Engineer: The target is the sigma subunit of bacterial glutamate mutase: MKDKITVITGTVGVDAHVIGTKIVSRILGEQGFNVVALGAQTPPEEFIKVAQETDADAIFMSSLYGMAELDLQGFKEKCIEAGLNDVLLYIGGILGVMKHDWKEDEEKFKRLGFDRVYPPEADVMAAIEDLKQDLRAKGKL

The starting nanobody is: QLQLVESGGGLVQAGGSMRLSCAASRNIKKYRMGWHRQAPGKQRELVAKIVFSYEYYADSVKGRFTISRDNTKNTVYLQMNSLKVEDTAVYYCAALHLNYEDEYWGQGTQVTVSS

In silico complex, binder last:
Amino acid sequence: MKDKITVITGTVGVDAHVIGTKIVSRILGEQGFNVVALGAQTPPEEFIKVAQETDADAIFMSSLYGMAELDLQGFKEKCIEAGLNDVLLYIGGILGVMKHDWKEDEEKFKRLGFDRVYPPEADVMAAIEDLKQDLRAKGKL
Amino acid sequence: QLQLVESGGGLVQAGGSMRLSCAASRNIKKYRMGWHRQAPGKQRELVAKIVFSYEYYADSVKGRFTISRDNTKNTVYLQMNSLKVEDTAVYYCAALHLNYEDEYWGQGTQVTVSS
């Protein structure tokens, strides 16, 4: 019965930071998820292609440059075109410019089609509990 | 403990072609494979990568370089055509384990493009 839930992780765009994605990937693996970790400098198109080939259930992106909005214009639409409209989309990190209202960043990325949006200080375990809740709501857990 | 060994580098005239090979010590199916390069005095840069059927190329090499792999030989290739002097660099093979995000690098092979 229980095929593992597949989660793709990575740092989107030209961002070379890897520490955050390694932590998320490790904890997801410890929690029983099948992790496909793409590492840093992952173009949005790479997330989509890998999600198709692995039949992924979720994509968990990181950004530490504050440029994720530009990288992710049209991303949800491309997911839908690729048959991935049921894939959960999570993003966390430094998503805005230096001065920013976090609620504004959250609403912006929700409008881009993300299911959950996290600030850089967010607790990874809490994000994983959110993922489990969203998966249960879809009948996958 | 994945070991990567590059070969095929050397001296080539501008406009020429060269094929680099990267032999892996284990099966590469669970890895994202890539080529990076470092020119003198510059930082290492991603040139190309391949994961499943997805191929990526840096703008500076798009249309001239082709990455490929042979999983039965555990080998990744970089076909470099229409070489330019600015392609001169040490070329490194890299692998990223898709489950654990462990990263492995080869020792590099020198490519020198003369005018």

How does it sit?

Analyst: Every structure and binding effect here is inferred by computation, not observed. Numbering is sequential along each chain, without an antibody scheme.

In the binder's CDR1, Arg32 hydrogen-bonds to the backbone of target Leu38. In CDR2, Val51, Phe52 and Tyr54 rest against a target helix, Lys49 pairs with target Glu46, and Ser53 hydrogen-bonds to target Glu53. In CDR3, Leu98 and Asn99 follow a target strand, while Glu101 hydrogen-bonds to target Thr21 and Ser25.

Engineer: What is the impact of binder edits Lys49 to Phe, Ser53 to His and Leu98 to Trp?

Analyst: Predicted binding strength falls sharply, and no reliable pose emerges. Phenylalanine cannot keep the salt bridge to target Glu46, but any of these edits could be responsible.

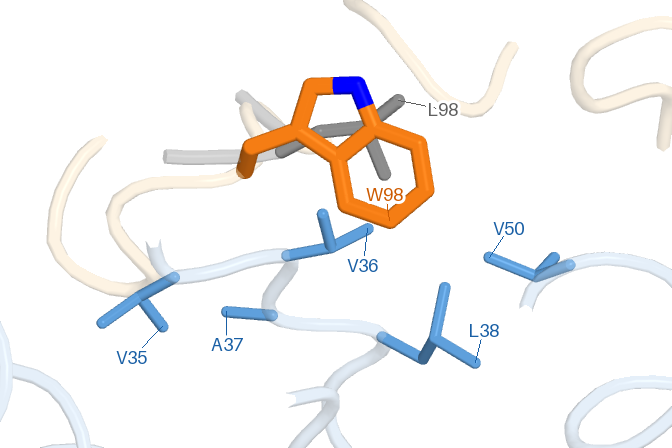
Leu98 to Trp, overlaid on the earlier pose, with the old side chain gray, the new orange, and target Val35, Val36, Ala37 and Leu38 blue. Throughout, dashed lines are the polar contacts of just the one model drawn; the text follows the consensus of the predictions, so the two can differ.

Engineer: Tell me what Arg32 to Trp, Ser53 to Gln and Tyr56 to Met do to affinity.

Analyst: They are predicted to lower it greatly. The original residues touch target Leu38, Glu53 and Pro43, respectively. The variant cannot be placed confidently, and the edits' effects are inseparable.

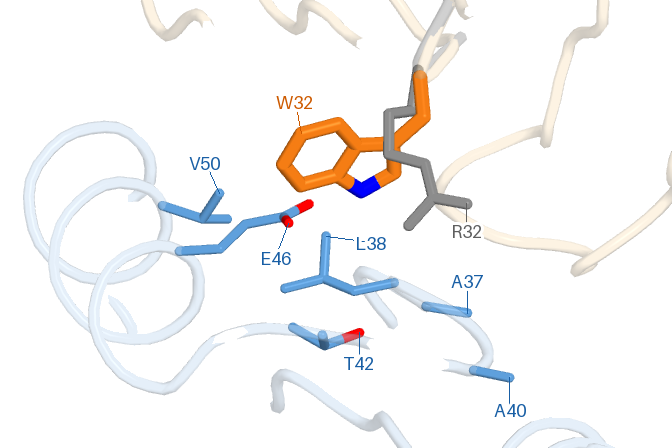
Arg32 to Trp, overlaid on the earlier pose near target Leu38 and Glu46.

Engineer: Say we combine Arg32 to His, Ser53 to His and Asn99 to Trp. Gain, loss or no real change?

Analyst: A large predicted loss. Each replaced residue makes a hydrogen bond, Asn99's being to the backbone of target Val35, but there is no dependable pose to show what fails. The start remains the incumbent.

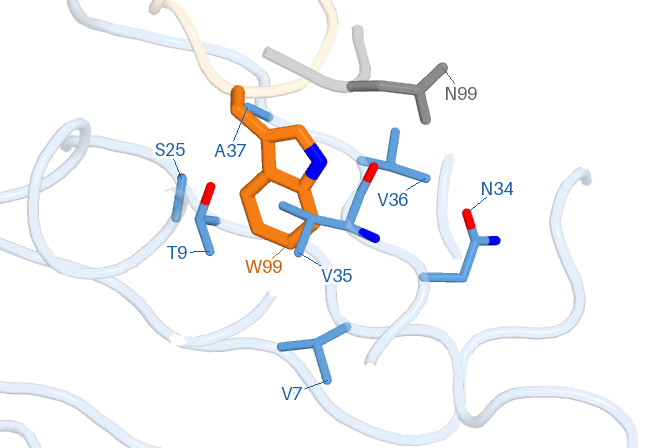
Asn99 to Trp, overlaid on the earlier pose near target Asn34 and Val35.

Engineer: With Lys30 to Leu, Leu96 to Tyr and Asn99 to Gln, would binding suffer?

Analyst: No, modelled binding improves, and this variant becomes the incumbent. Position 96 shifts its packing from target Leu38 to Gly39, and position 99 moves its hydrogen bond from target Val35 to Asn34. Position 30 has no consistent contact either way. Binder Lys49 loses its hydrogen bond to target Gln41, and Glu101 those to target Thr21 and Ser25. This variant alone cannot assign the credit.

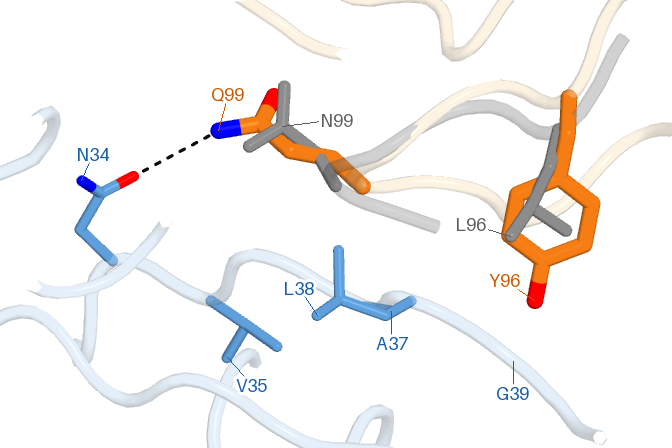
Leu96 to Tyr and Asn99 to Gln, with target Asn34, Val35, Leu38 and Gly39.

Engineer: With Arg32 to Phe, would the complex be more or less stable?

Analyst: Far less stable, by prediction, with no trustworthy pose. A phenyl ring cannot donate arginine's hydrogen bond to the backbone of target Leu38, which may be why.

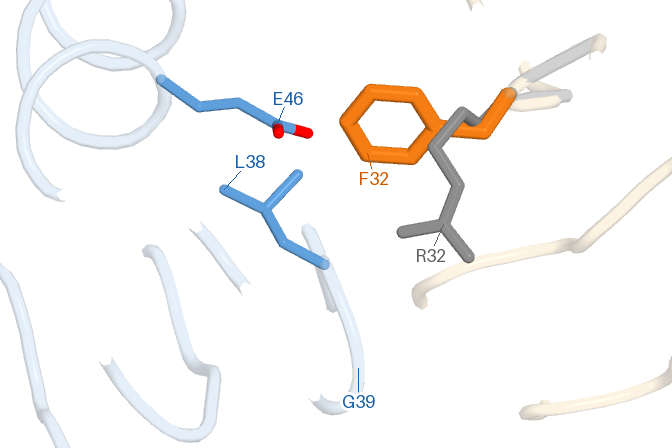
Arg32 to Phe, overlaid on the earlier pose near target Leu38, Gly39 and Glu46.

Engineer: Does reverting Tyr96 to Leu make the binder less effective?

Analyst: Yes, it is expected to bind less well. Leucine returns from target Gly39 to Leu38, and binder Gln99 loses its hydrogen bond, although Glu101 gains bonds to the backbone of target Lys22 and Gly39. This isolates tyrosine as a contributor, perhaps because a flat ring lies well against glycine's exposed backbone.

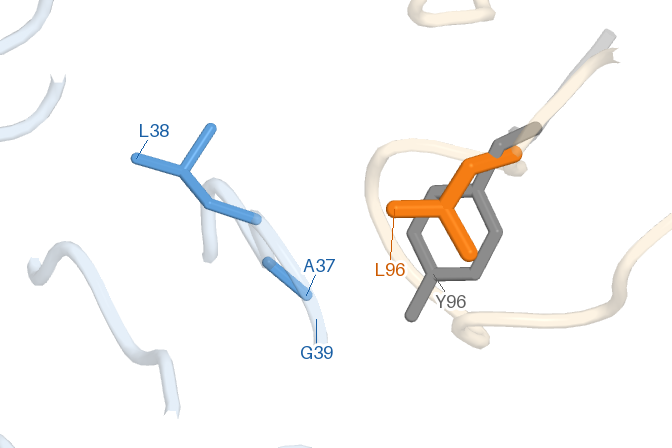
Tyr96 to Leu, with target Ala37, Leu38 and Gly39.

Engineer: What is the impact of Tyr96 to Trp?

Analyst: Computed binding strength is about the same, so tyrosine stays. Tryptophan still covers target Gly39, reaches Lys22 and hydrogen-bonds to the Ala37 backbone. The extra contacts bring no clear benefit, suggesting that either ring suffices.

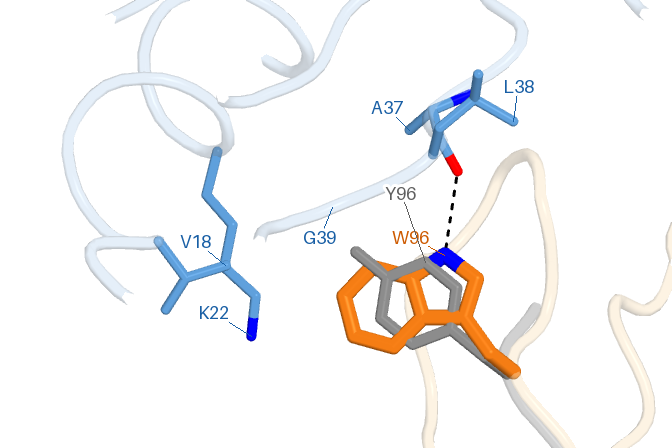
Tyr96 to Trp, with target Lys22, Ala37 and Gly39.

Engineer: Tell me what Ser53 to Arg does to affinity.

Analyst: It lowers predicted affinity steeply and leaves the pose uncertain. Arginine looks like a natural partner for target Glu53, but serine already bonds to it through both backbone and side chain. That close geometry may matter more than charge.

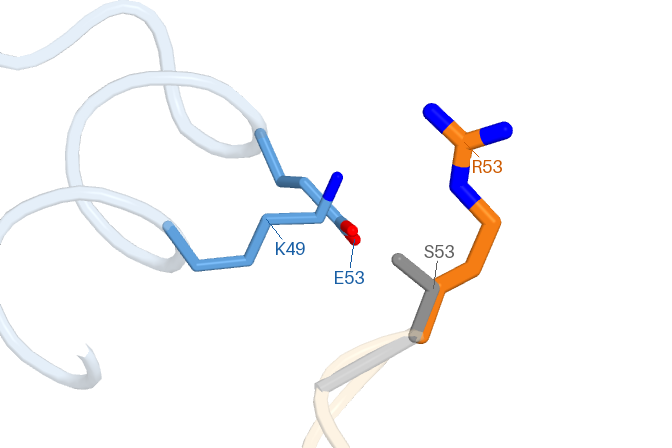
Ser53 to Arg, overlaid on the earlier pose near target Lys49 and Glu53.

Engineer: Say we change Phe52 to Asn. Gain, loss or no real change?

Analyst: A heavy predicted loss, without a reliable pose. Phenylalanine lies across target Val50, Glu53 and Thr54, a helical surface that a small polar amide probably cannot cover.

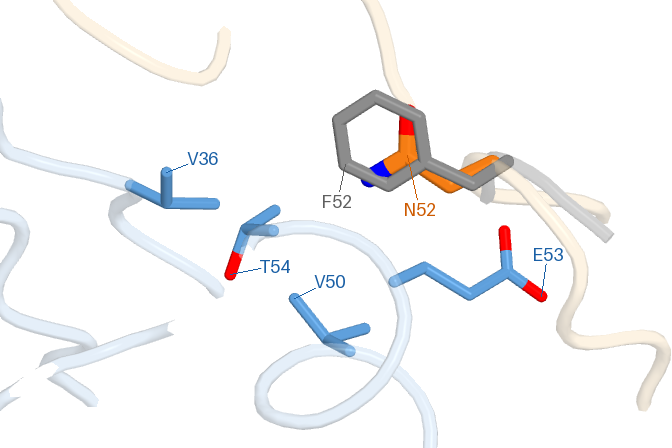
Phe52 to Asn, overlaid on the earlier pose near target Val50, Glu53 and Thr54.

Engineer: Would binding suffer with His97 to Asp?

Analyst: No, it is predicted to improve, and Asp97 joins the incumbent. Neither residue touches the target consistently. Elsewhere, binder Arg32 gains a salt bridge to target Glu46 and Tyr96 adds contact with target Leu38, while Gln99 loses its bond to target Asn34. The effect seems indirect, perhaps through loop positioning.

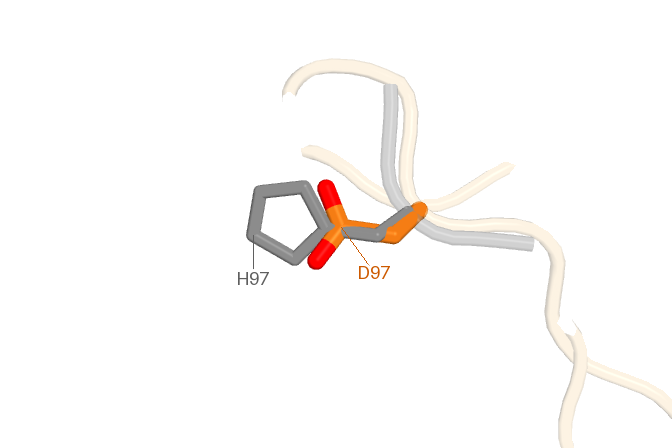
His97 to Asp, with no target residue close enough to draw.

Engineer: Would Ser53 to Gln make the complex more or less stable?

Analyst: Much less stable, as modelled. Glutamine rests against target Glu53 but makes none of serine's hydrogen bonds, so being polar is apparently not enough.

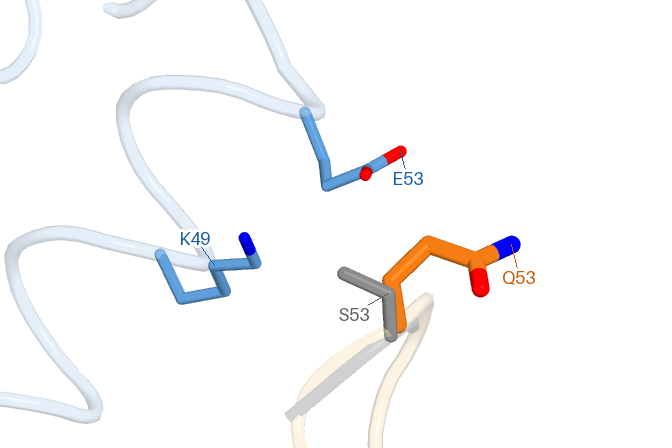
Ser53 to Gln, with target Lys49 and Glu53.

Engineer: Does Ser53 to Trp make the binder less effective?

Analyst: Yes, predicted binding is far weaker, and no convincing pose appears. The indole probably cannot reproduce serine's hydrogen bonding to target Glu53.

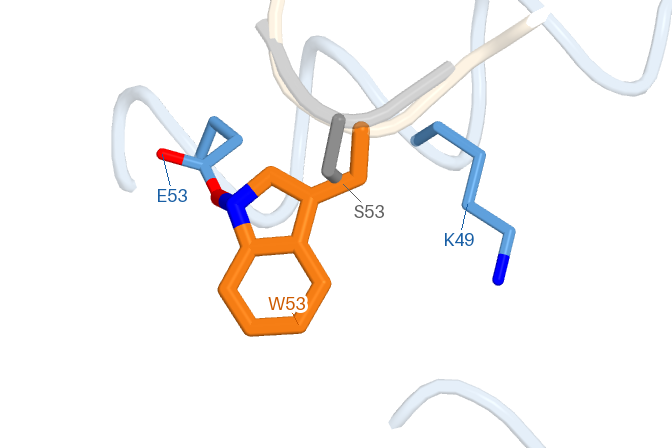
Ser53 to Trp, with target Lys49 and Glu53.

Engineer: How does Arg32 to Lys affect binding strength?

Analyst: Predicted strength increases, making this the incumbent. Lysine keeps the hydrogen bond to target Leu38's backbone and the salt bridge to Glu46, and also packs against Leu38. Its slimmer tip may fit more closely while preserving the charge.

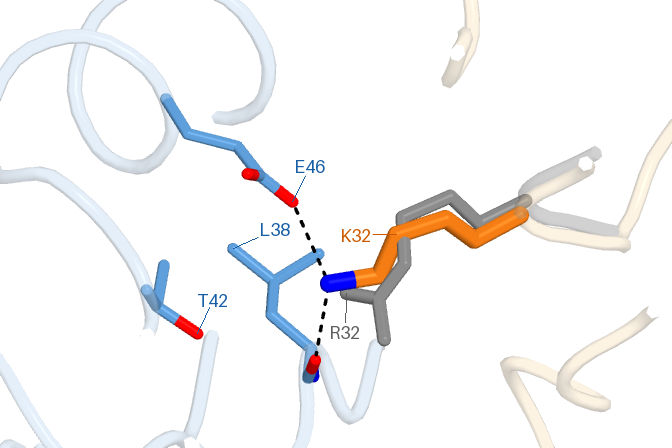
Arg32 to Lys, with target Leu38, Thr42 and Glu46.

Engineer: Tell me what Phe52 to Val does to affinity.

Analyst: It greatly lowers computed affinity. Valine still touches target Val50 and Glu53 but misses Thr54, and binder Lys32 loses its packing against target Leu38. Position 52 seems to need reach as well as hydrophobicity.

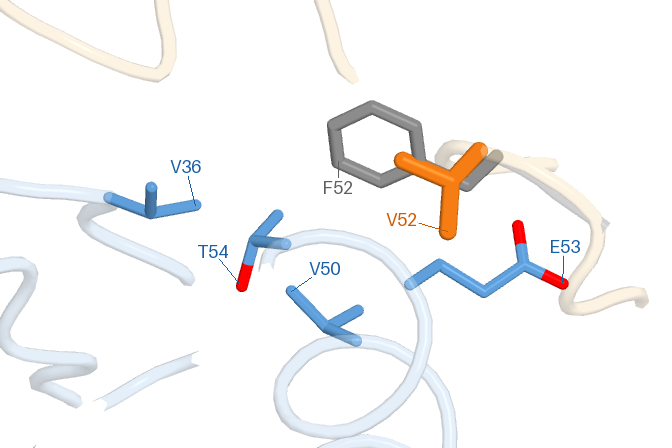
Phe52 to Val, with target Val50, Glu53 and Thr54.

Engineer: Say we change Ser53 to Tyr. Gain, loss or no real change?

Analyst: A predicted loss. Packing replaces the hydrogen bonds to target Glu53, and binder Lys32 no longer packs against target Leu38. The drop is milder than with the smaller glutamine, though from a different incumbent, so bulk alone is an unlikely explanation.

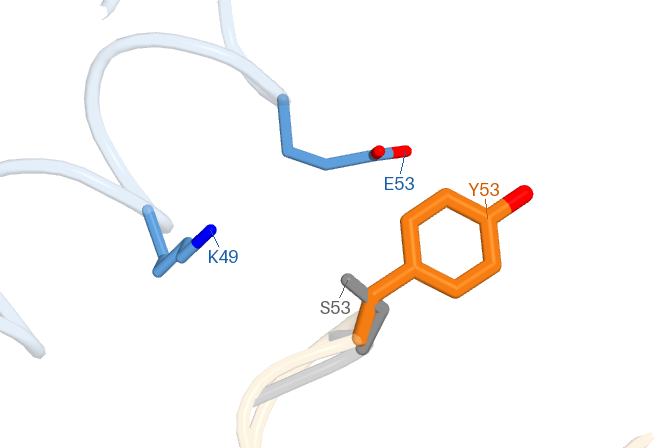
Ser53 to Tyr, with target Lys49 and Glu53.

Engineer: With Val51 to Phe, is the complex more or less stable?

Analyst: It is expected to be far less stable, and its pose is unresolved. Valine sits against target Glu46 and Val50, where there may be no room for a ring.

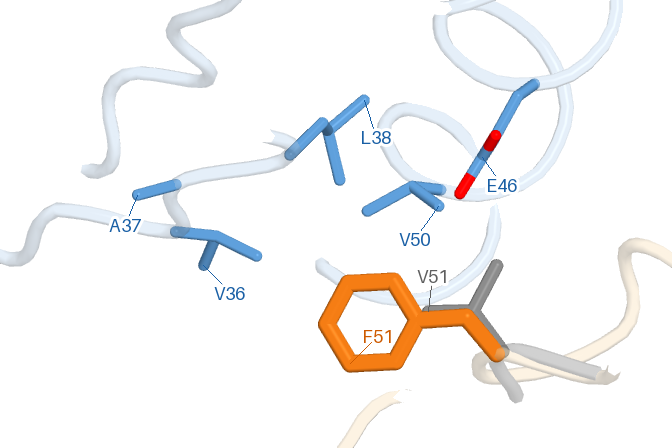
Val51 to Phe, with target Leu38, Glu46 and Val50.

Engineer: Do Phe52 to Ser, Ser53 to Tyr and Leu98 to Trp make the binder less effective?

Analyst: Yes, much less effective in the prediction, with no dependable pose. The first two edits alter sensitive helix contacts. Binder Leu98 touches target Val36 and Leu38 and pairs backbones with Ala37, but its share of the loss is unknown.

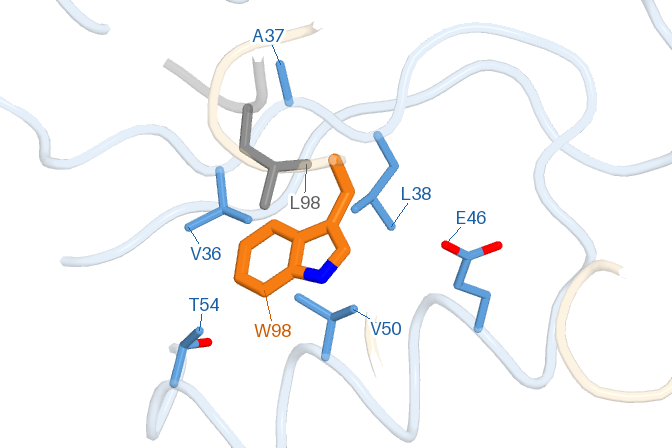
Leu98 to Trp, with target Val36, Ala37 and Leu38.

Engineer: Which design is best overall?

Analyst: The incumbent, carrying Lys30 to Leu, Arg32 to Lys, Leu96 to Tyr, His97 to Asp and Asn99 to Gln. It has a confidently modelled interface and is predicted to bind far better than the start.

Its sequence is: QLQLVESGGGLVQAGGSMRLSCAASRNIKLYKMGWHRQAPGKQRELVAKIVFSYEYYADSVKGRFTISRDNTKNTVYLQMNSLKVEDTAVYYCAAYDLQYEDEYWGQGTQVTVSS

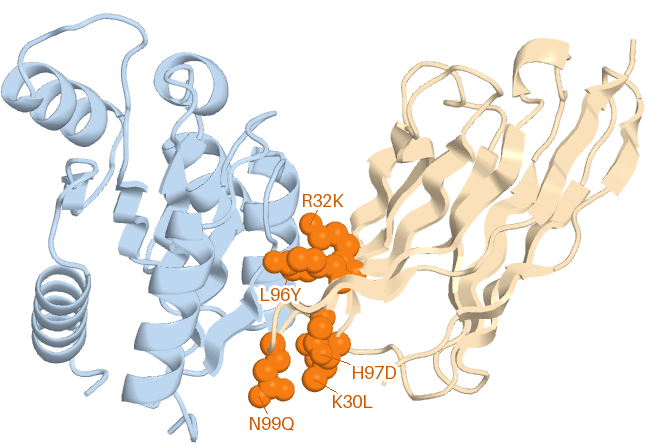
The final complex, with the target pale blue, the binder pale orange, and side chains that differ from the start as orange spheres.

Engineer: What does this target want from a binder?

Analyst: Against the target helix, the predictions favor compact Val51, a broad hydrophobic ring at 52, and Ser53 hydrogen-bonding to target Glu53. At binder position 32 they favor a positive donor, preferably lysine, bridging target Leu38 and Glu46. They also favor an aromatic at 96 over target Gly39, and aspartate at 97, apparently for indirect reasons. Binder Lys49, Tyr54, Leu98 and Glu101 complete the interface, though no variant isolates them.

The predictions argue against a ring at 32 or 51, shrinking Phe52, or trading Ser53's hydrogen bonds for packing or an opposite charge.